The starting design was an antibody Fv modelled against an ArsR family transcriptional regulator from Candidatus Aenigmatarchaeota archaeon.

Starting design: VH: QVQLQESGPGLVAPSQSLSITCTVSGFSLTLYKVNWVRQPPGKGLEWLGMITGDGKTAYNSALKSRLSISKDNSKSQVFLKMNSLHTDDTARYYCARQEYNEIVYWGQGTTLTVSS VL: DIVLTQSPASLSASVGETVTITCRASGNVPGILAWYQQKQGKSPQLLVYYGSYLDDGVPSRFSGSGSGTQYSLKINSLQPDDFGSYYCQHSFDPPFTFGGGTKLEIK

Target: MKPNEYLDEISYLFASSLSRKILIAIDILSFTTPTVIAKIIKTSPSNVSTKLIKLREKGLVVCLTPERKKGRIYGLTKKGEYVIKFFDGYKAELNLNRELFEIKYVGSKIKRL

A model of the two together, with the target as the first chain:
Amino acid sequence: MKPNEYLDEISYLFASSLSRKILIAIDILSFTTPTVIAKIIKTSPSNVSTKLIKLREKGLVVCLTPERKKGRIYGLTKKGEYVIKFFDGYKAELNLNRELFEIKYVGSKIKRL
Amino acid sequence: QVQLQESGPGLVAPSQSLSITCTVSGFSLTLYKVNWVRQPPGKGLEWLGMITGDGKTAYNSALKSRLSISKDNSKSQVFLKMNSLHTDDTARYYCARQEYNEIVYWGQGTTLTVSS
Amino acid sequence: DIVLTQSPASLSASVGETVTITCRASGNVPGILAWYQQKQGKSPQLLVYYGSYLDDGVPSRFSGSGSGTQYSLKINSLQPDDFGSYYCQHSFDPPFTFGGGTKLEIK
Repeated sequence: MKPNEYLDEISYLFASSLSRKILIAIDILSFTTPTVIAKIIKTSPSNVSTKLIKLREKGLVVCLTPERKKGRIYGLTKKGEYVIKFFDGYKAELNLNRELFEIKYVGSKIKRL
Repeated sequence: QVQLQESGPGLVAPSQSLSITCTVSGFSLTLYKVNWVRQPPGKGLEWLGMITGDGKTAYNSALKSRLSISKDNSKSQVFLKMNSLHTDDTARYYCARQEYNEIVYWGQGTTLTVSS
Repeated sequence: DIVLTQSPASLSASVGETVTITCRASGNVPGILAWYQQKQGKSPQLLVYYGSYLDDGVPSRFSGSGSGTQYSLKINSLQPDDFGSYYCQHSFDPPFTFGGGTKLEIK
């Protein structure tokens, strides 16, 4: 895969701070739900879900649990993982929220599944 | 070119400790998770543990008290330590790079024999 | 810990046959399951990730399916190169356990 092959996706993420933060949150957690992402990046779950539709259309994320009505789990595609590495410098902003979230999320994660 | 190469002592006596070094090239250890997996002769794969890009670790539950994984990002090296070796620890030991949730790039492995 | 039980443990089949290998998890691993092939004397190679996605360069005669606790690897039209061992692995919640393996022997 060559860097110029994903210029559209990189440009989109450069222009959309919310979409970029959503991808970074998924990358940090390996997989997560819209509710969890919303808490980390301080926005509404509906905002996150709307952006996840777009990110899925761009081939950057995948729903790992399409059969669920609630608590759908999302992960990065191989393309998404490659593309987000161009934005590695934005990860520090999420680390404090990740630590607080891991205390709450890990405790509830197994119970939901 | 992504490469991982394991190096270890080959032969160790029971009750002693193991140290295996995984030297990587073609990628940064700050960006990828590295897993350790072993395979006893004629047997299946056993996951030992992993270290994340930011240095967090997880271990096989049965072996956790004897395992330690660490790394030196500047030297591109990941280290596996195992204490109190048994003959049952005889195996081929692999380090491997994780792509998100799957292991894609494997080292060739190094054989450890635990024998008196 | 989530235990992965593979079935069968060993299998003999002829070139051109279709075989299916199963992997049952003791707890839910919501789609976060991989399949590996290991040929004699070689390192394992990724075949399938997320239960059903083929890794780059894997022939389309391989397919993965399943969800939750039950997953399958299907190999259509077996080739001599497909002989070896097959392992499932989850990476949902540490420890990231492997199944016990399935040895595929070509008649």

All structures and effects on binding here were computed, so they are plausible guesses rather than measurements. HC and LC mark the binder's heavy and light chains, each numbered sequentially; residues with no chain label are the target's.

The LC supplied most of the contacts, covering a nonpolar patch of Phe31, Val62, Leu64 and Ile73 and meeting Lys78 with LC Tyr49 and LC Asp55. HC Leu31, HC Tyr32 and HC Lys33 reached Asp88, Lys85 and Ser30, respectively. The backbone of HC Tyr100 hydrogen-bonded to Glu81, which also lay near the similarly charged HC Glu99.

## Variant 1: LC 28 and 92

LC Asn28Gly removed a side chain that grazed Arg68 and Leu113, and LC Phe92Tyr added a hydroxyl to a ring resting on Phe31. Adding these edits was predicted to make binding little different. The glycine made no lasting contact and the tyrosine still lay on Phe31, suggesting that either ring served. Neither edit was kept.

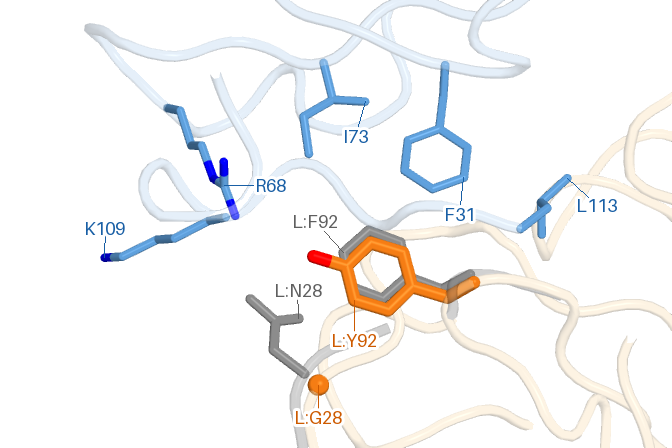
LC Phe92Tyr and LC Asn28Gly, with old side chains gray, new ones orange, and target residues including Phe31, Arg68 and Leu113 blue. These views use one predicted model apiece and draw its polar contacts as dashes; the discussion ignores those that don't recur across predictions.

## Variant 2: HC 102 and LC 53

HC Glu102Arg reversed the charge of a residue with no stable partner, while LC Tyr53Arg replaced a ring lying against Val62. When these were introduced, predicted binding improved greatly, and the variant became the running best.

HC Arg102 formed a salt bridge with Glu81, despite the positive Lys78 nearby, whereas LC Arg53 only brushed Val62 and Thr77. The binder shifted, giving up the HC contacts with Asp88 and Lys85 and the bond from HC Lys33 to Ser30, while HC Tyr100 settled against Asp27 and hydrogen-bonded to it. Pairing Glu81 with an opposite charge probably helped, though neither edit was tested alone.

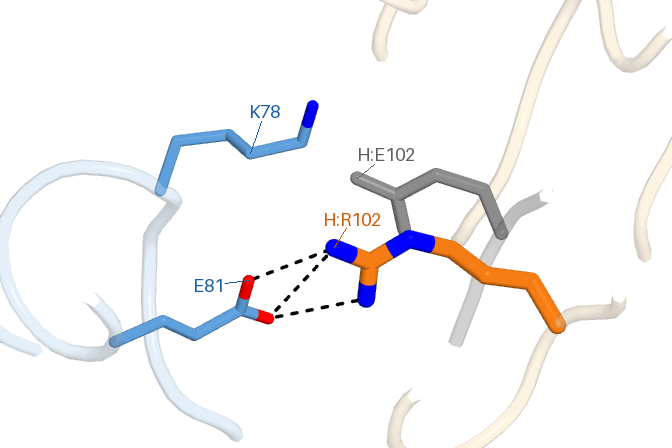
HC Glu102Arg with target Lys78 and Glu81.

## Variant 3: LC 56, 91 and 92

LC Asp56Ser removed a salt bridge to Lys78. It came with LC Ser91Gly, at the edge of Phe31, and LC Phe92Tyr, directly against it. This binder was a comparable hit to the running best in the prediction and was set aside. LC Ser56 only skimmed Lys78, and the Phe31 contacts persisted. The lost bridge may have been dispensable because LC Asp55 also paired with that lysine.

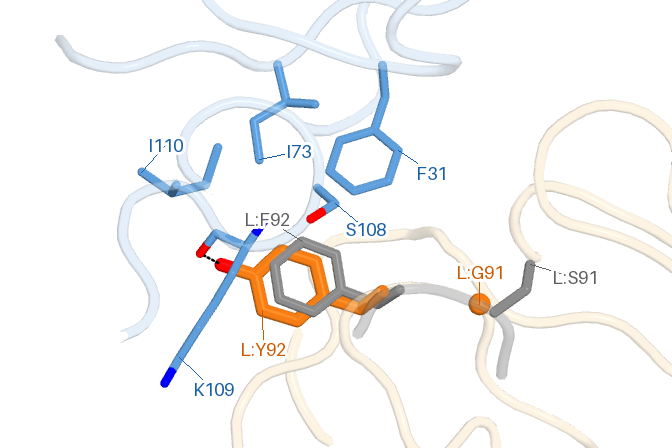
LC Phe92Tyr and LC Ser91Gly with target Phe31, Ile73 and Lys109.

## Variant 4: HC 102, LC 53 and 91

HC Arg102Gly removed the partner of Glu81, LC Arg53Ile replaced a light contact with Val62 and Thr77, and LC Ser91Pro altered a residue grazing Phe31. Relative to the running best, modelled binding deteriorated sharply, and the edits were dropped.

Neither HC Gly102 nor LC Ile53 held on to the target, while LC Pro91 still grazed Phe31. The HC regained its contacts with Lys85 and Asp88 as HC Tyr100 left Asp27 and Ser30. One or both arginines therefore seemed to support the newer pose, although the proline could also have distorted its loop.

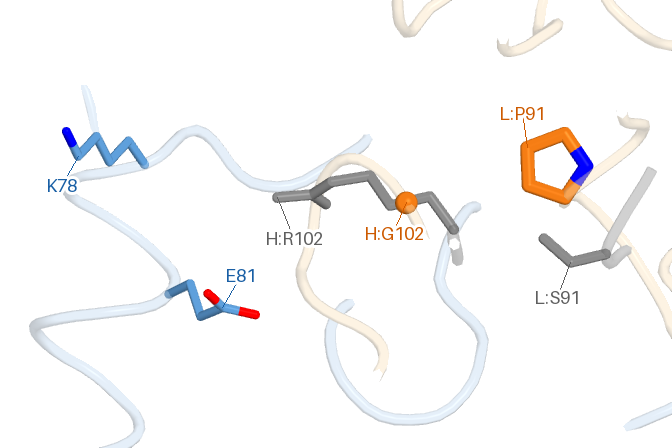
HC Arg102Gly and LC Ser91Pro with target Lys78 and Glu81.

## Variant 5: HC 100 and LC 92

HC Tyr100Trp enlarged a ring that hydrogen-bonded to Asp27 and nestled among Ser30, Leu76 and Glu81. LC Phe92Tyr accompanied it, on Phe31. The computed result was a loss in affinity, so the running best stood.

Both new rings kept the old contacts, a backbone hydrogen bond joined HC Trp100 to Ser30, and LC Tyr50 reached Gly75, so the contacts did not explain the loss. Since LC Phe92Tyr had been tolerated earlier, the bulky tryptophan was the likelier cause.

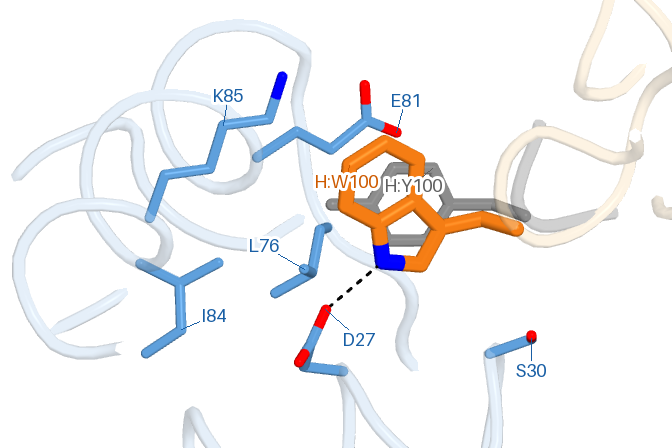
HC Tyr100Trp with target Asp27, Ser30, Leu76 and Glu81.

## Variant 6: HC 52 and 56

HC Thr52Ser and HC Lys56Val changed two CDR-H2 residues that had no regular contact with the target. Where these edits were made, predicted affinity was preserved. The replacements found no partners either, presumably because both positions lay outside the interface, and they were not retained.

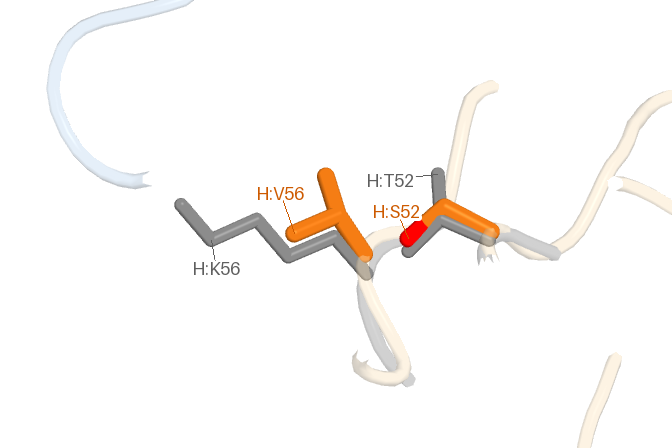
HC Lys56Val and HC Thr52Ser, with the old binder laid onto the new pose and no target residue close enough to draw.

## Variant 7: HC 100 and 102, LC 55

HC Tyr100His shrank the ring beside Asp27, while HC Arg102Gly and LC Asp55Ser removed salt bridges to Glu81 and Lys78. Adding these edits was expected to make binding far weaker, and they were discarded.

The binder moved. The histidine kept the Asp27 hydrogen bond but lost Ser30, the glycine had no partner, and the serine scarcely reached Lys78. Losing both charge pairs was a plausible cause, though the smaller ring may have contributed.

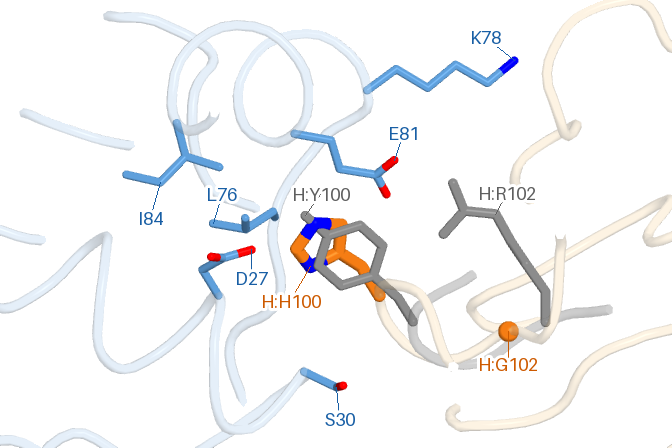
HC Tyr100His and HC Arg102Gly with target Asp27, Ser30, Lys78 and Glu81.

## Variant 8: LC 31, 32 and 55

LC Gly31Ser added a side chain at the fringe of Leu64, LC Ile32Leu reshaped a contact with Phe31, and LC Asp55Glu lengthened an acid paired with Lys78. When these entered the running best, modelled binding improved, and all three were carried forward.

LC Ser31 lay against Leu64 and hydrogen-bonded to its backbone, LC Leu32 spanned Phe31 and Leu64, and LC Glu55 kept the salt bridge. HC Asn101 gained a hydrogen bond to the Ser30 backbone as HC Tyr100 drew away from that residue. Fuller coverage of Leu64, satisfying both its greasy side chain and its polar backbone, may have accounted for the gain.

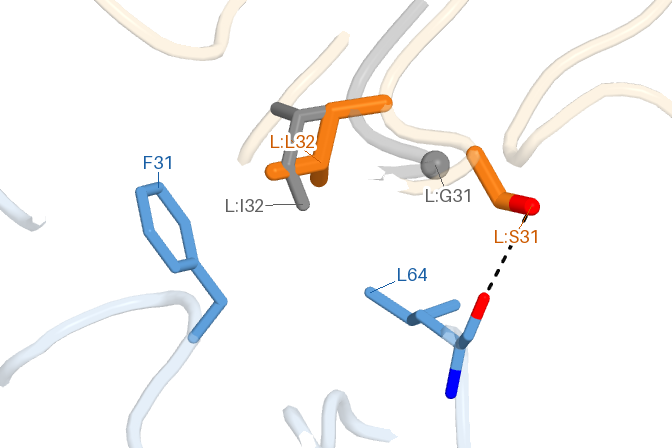
LC Ile32Leu and LC Gly31Ser with target Phe31 and Leu64.

## Variant 9: HC 102, LC 30 and 92

HC Arg102Ser took away the bridge to Glu81, LC Pro30Ala trimmed the residue on Ile73, and LC Phe92Tyr changed the ring on Phe31. This binder was predicted to be a much weaker hit than the running best and was rejected. It could not be placed reliably, so its contacts were unknown. The missing arginine was a reasonable suspect, as was the loss of proline's stiffness in CDR-L1.

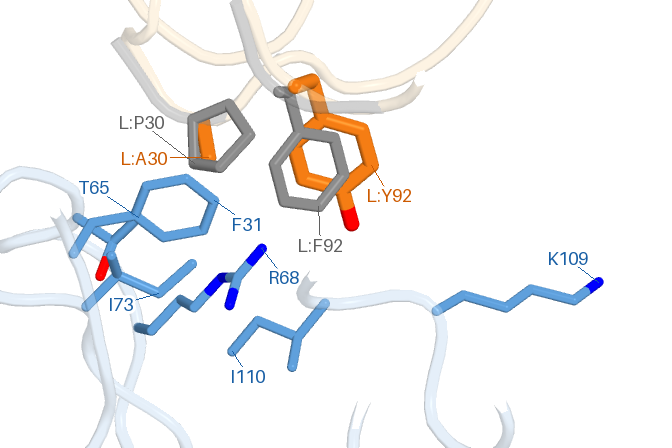
LC Phe92Tyr and LC Pro30Ala, laid onto the earlier design's pose, with target Phe31, Arg68 and Ile73.

## Variant 10: HC 100, LC 30 and 50

HC Tyr100Phe removed the hydroxyl from the residue bonded to Asp27, and LC Pro30Ala again altered the Ile73 contact. LC Tyr50Val replaced a residue that covered Val62 and Leu64 and hydrogen-bonded to the Leu76 backbone. Relative to the running best, computed binding deteriorated severely, and nothing was kept. No dependable pose emerged. Neither tyrosine's replacement could form a side-chain hydrogen bond, which may have mattered, but the three effects could not be separated.

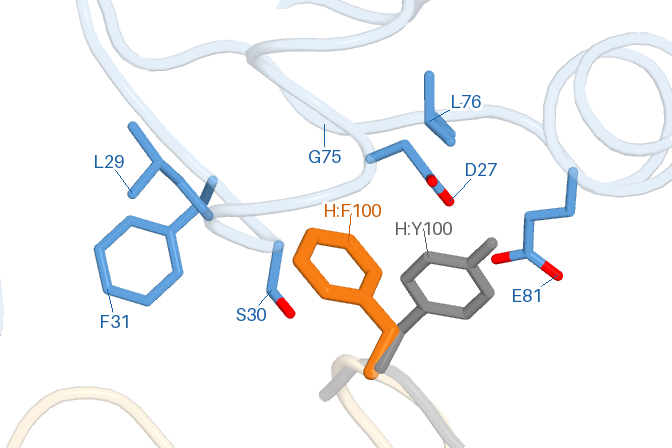
HC Tyr100Phe, laid onto the earlier design's pose, with target Asp27, Ser30, Leu76 and Glu81.

## Variant 11: HC 102 and LC 32

HC Arg102Trp swapped the partner of Glu81 for a neutral aromatic, and LC Leu32Met replaced the branched side chain on Phe31 and Leu64. The prediction was a large loss in affinity, leaving the running best unchanged. The pose was too uncertain to read. Bulk apparently could not stand in for arginine, unless the more flexible methionine was responsible.

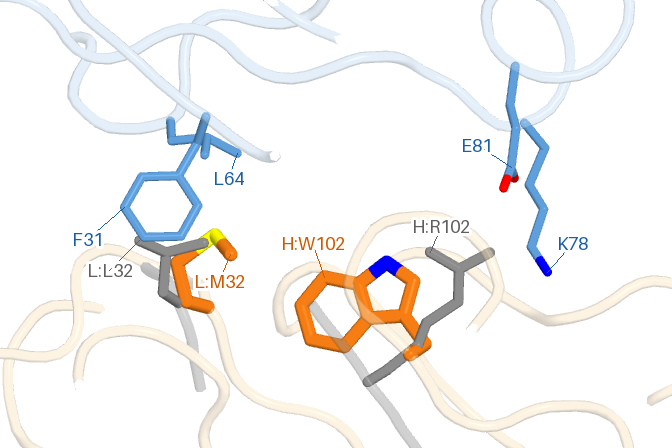
LC Leu32Met and HC Arg102Trp with target Phe31, Leu64, Lys78 and Glu81.

## Variant 12: HC 101, LC 91 and 93

HC Asn101Ser shortened the residue bonded to the Ser30 backbone. LC Ser91Gly and LC Asp93Asn changed residues in glancing contact with Phe31 and Lys109, respectively. Where these edits were made, predicted affinity climbed, giving a new running best.

LC Asn93 now leaned on Lys111, and LC Gly91 stayed at the edge of Phe31. HC Ser101 lost the hydrogen bond and merely brushed Ser30 and Phe31, but HC Tyr100 returned to Ser30. Closer packing may have outweighed the lost bond, though no single edit could be credited.

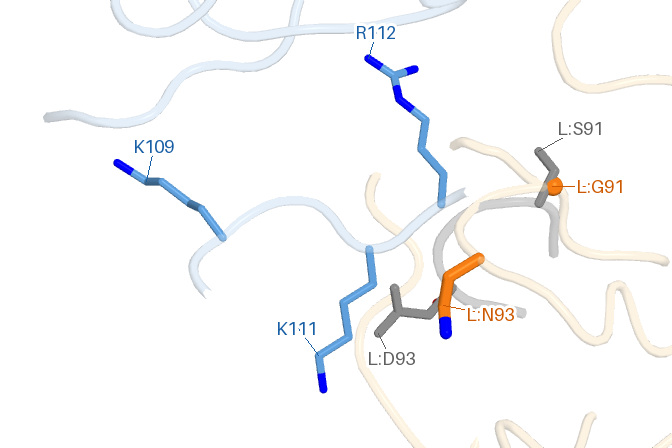
LC Asp93Asn and LC Ser91Gly with target Lys109, Lys111 and Arg112.

## Variant 13: HC 100 and 102, LC 30

HC Tyr100Phe, HC Arg102Lys and LC Pro30Ala altered the partners of Asp27, Glu81 and Ile73, respectively. Adding them was expected to make binding much weaker, and they were not adopted. There was no trustworthy pose to inspect. Keeping a ring and a positive charge was insufficient in this combination, perhaps because the tyrosine hydroxyl, arginine's broad guanidinium group or the rigid proline was needed.

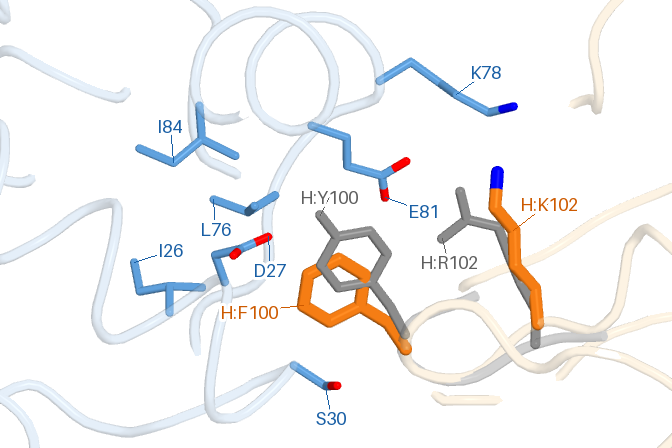
HC Tyr100Phe and HC Arg102Lys, laid onto the earlier design's pose, with target Asp27, Lys78 and Glu81.

## Variant 14: LC 50 and 53

LC Tyr50Ile replaced the residue spanning Val62, Leu64 and the Leu76 backbone, and LC Arg53Met neutralized one that by now rested on Val62. When these were introduced, modelled binding declined steeply, and both were dropped.

The methionine still met Val62, but the isoleucine retained only Leu64. Losing tyrosine's reach and hydrogen bond seemed the likelier explanation, although a role for the arginine's charge remained possible.

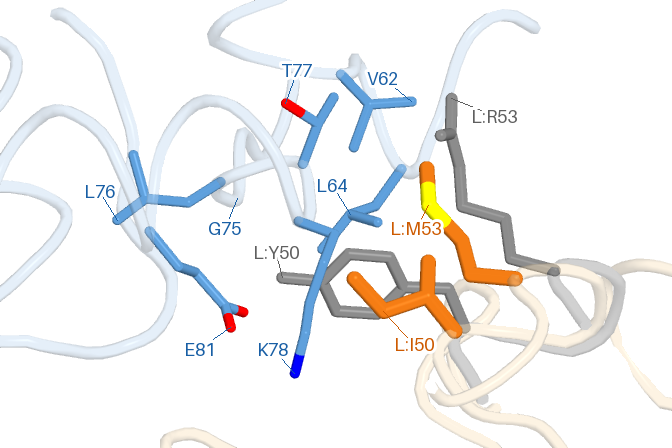
LC Tyr50Ile and LC Arg53Met with target Val62, Leu64 and Leu76.

## Variant 15: LC 31 and 94

LC Ser31Gly removed the side chain bonded to the Leu64 backbone, and LC Pro94Tyr enlarged a residue touching Leu113. This binder was a comparable hit by prediction, so the running best stayed.

The glycine hardly reached Leu64, the tyrosine lay across Arg112 and Leu113, and HC Glu99 came near the like charge of Glu81. Either gains and losses cancelled, or the serine's hydrogen bond was worth little.

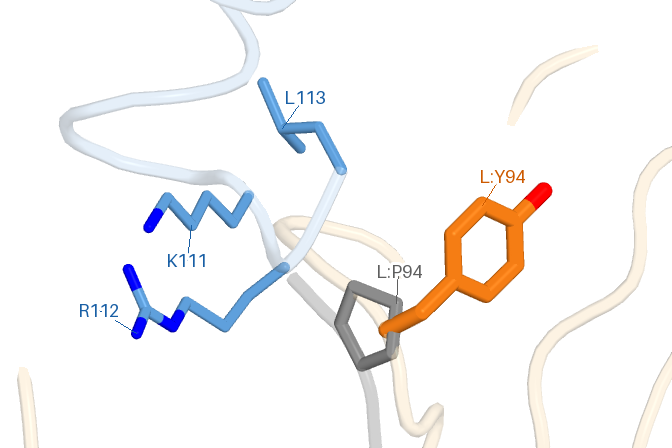
LC Pro94Tyr with target Lys111, Arg112 and Leu113.

## Variant 16: LC 50 and 91

LC Tyr50Phe deleted the hydroxyl bonded to the Leu76 backbone, and LC Gly91Asp put a charge at the edge of Phe31. Relative to the running best, predicted binding deteriorated greatly, and neither edit was kept. The binder's placement was unreliable. The missing hydrogen bond, the cost of stripping water from an acid beside a nonpolar ring, or both could have been responsible.

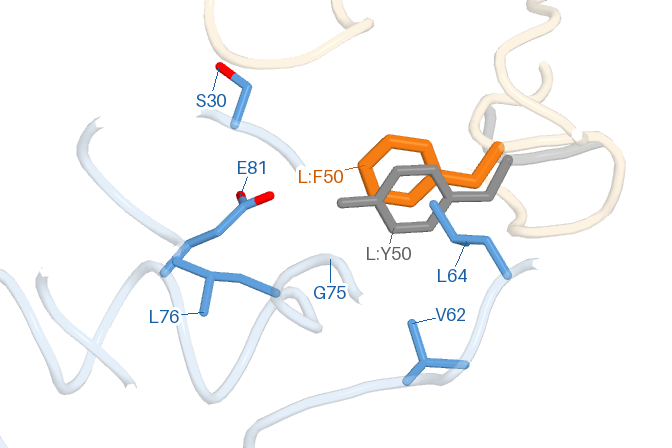
LC Tyr50Phe, laid onto the earlier design's pose, with target Val62, Leu64 and Leu76.

## What the predictions favored

The best design overall was variant 12, with a confidently modelled interface and far better predicted binding than the start. It carried HC Asn101Ser and HC Glu102Arg, together with LC Gly31Ser, LC Ile32Leu, LC Tyr53Arg, LC Asp55Glu, LC Ser91Gly and LC Asp93Asn.

Final design: VH: QVQLQESGPGLVAPSQSLSITCTVSGFSLTLYKVNWVRQPPGKGLEWLGMITGDGKTAYNSALKSRLSISKDNSKSQVFLKMNSLHTDDTARYYCARQEYSRIVYWGQGTTLTVSS VL: DIVLTQSPASLSASVGETVTITCRASGNVPSLLAWYQQKQGKSPQLLVYYGSRLEDGVPSRFSGSGSGTQYSLKINSLQPDDFGSYYCQHGFNPPFTFGGGTKLEIK

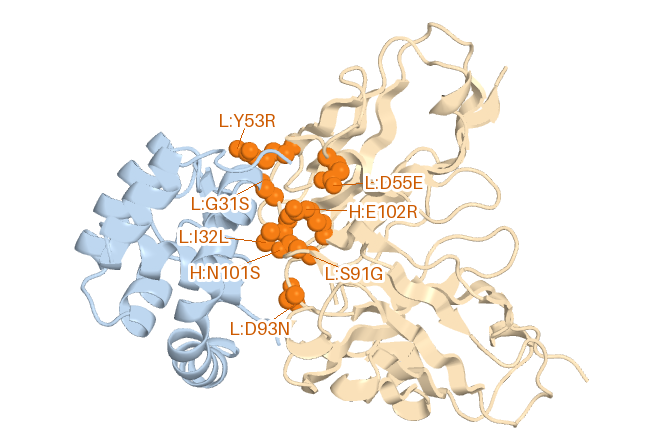
The whole final complex, with the target pale blue, the binder pale orange and side chains that differ from the start as orange spheres.

The predictions favored arginine at HC 102 to pair with Glu81, and an acid at LC 55 to pair with Lys78. They also favored two tyrosines that combined packing with a hydrogen bond: HC Tyr100 bonded to Asp27, and LC Tyr50 bonded to the Leu76 backbone while covering Val62 and Leu64. Around the nonpolar patch, the preferred set was proline at LC 30, leucine at LC 32, arginine at LC 53 and phenylalanine or tyrosine at LC 92. Small residues at HC 101 and LC 91 and asparagine at LC 93 completed it, while LC 28, LC 56, HC 52 and HC 56 tolerated the edits tried.

Because edits always came in groups, each preference remained an inference. The predictions argued against replacing HC Arg102, HC Tyr100 or LC Tyr50, even with close relatives, since every variant that did so fared worse. Less directly, they discouraged giving up LC Pro30 or LC Arg53, or placing proline or aspartate at LC 91.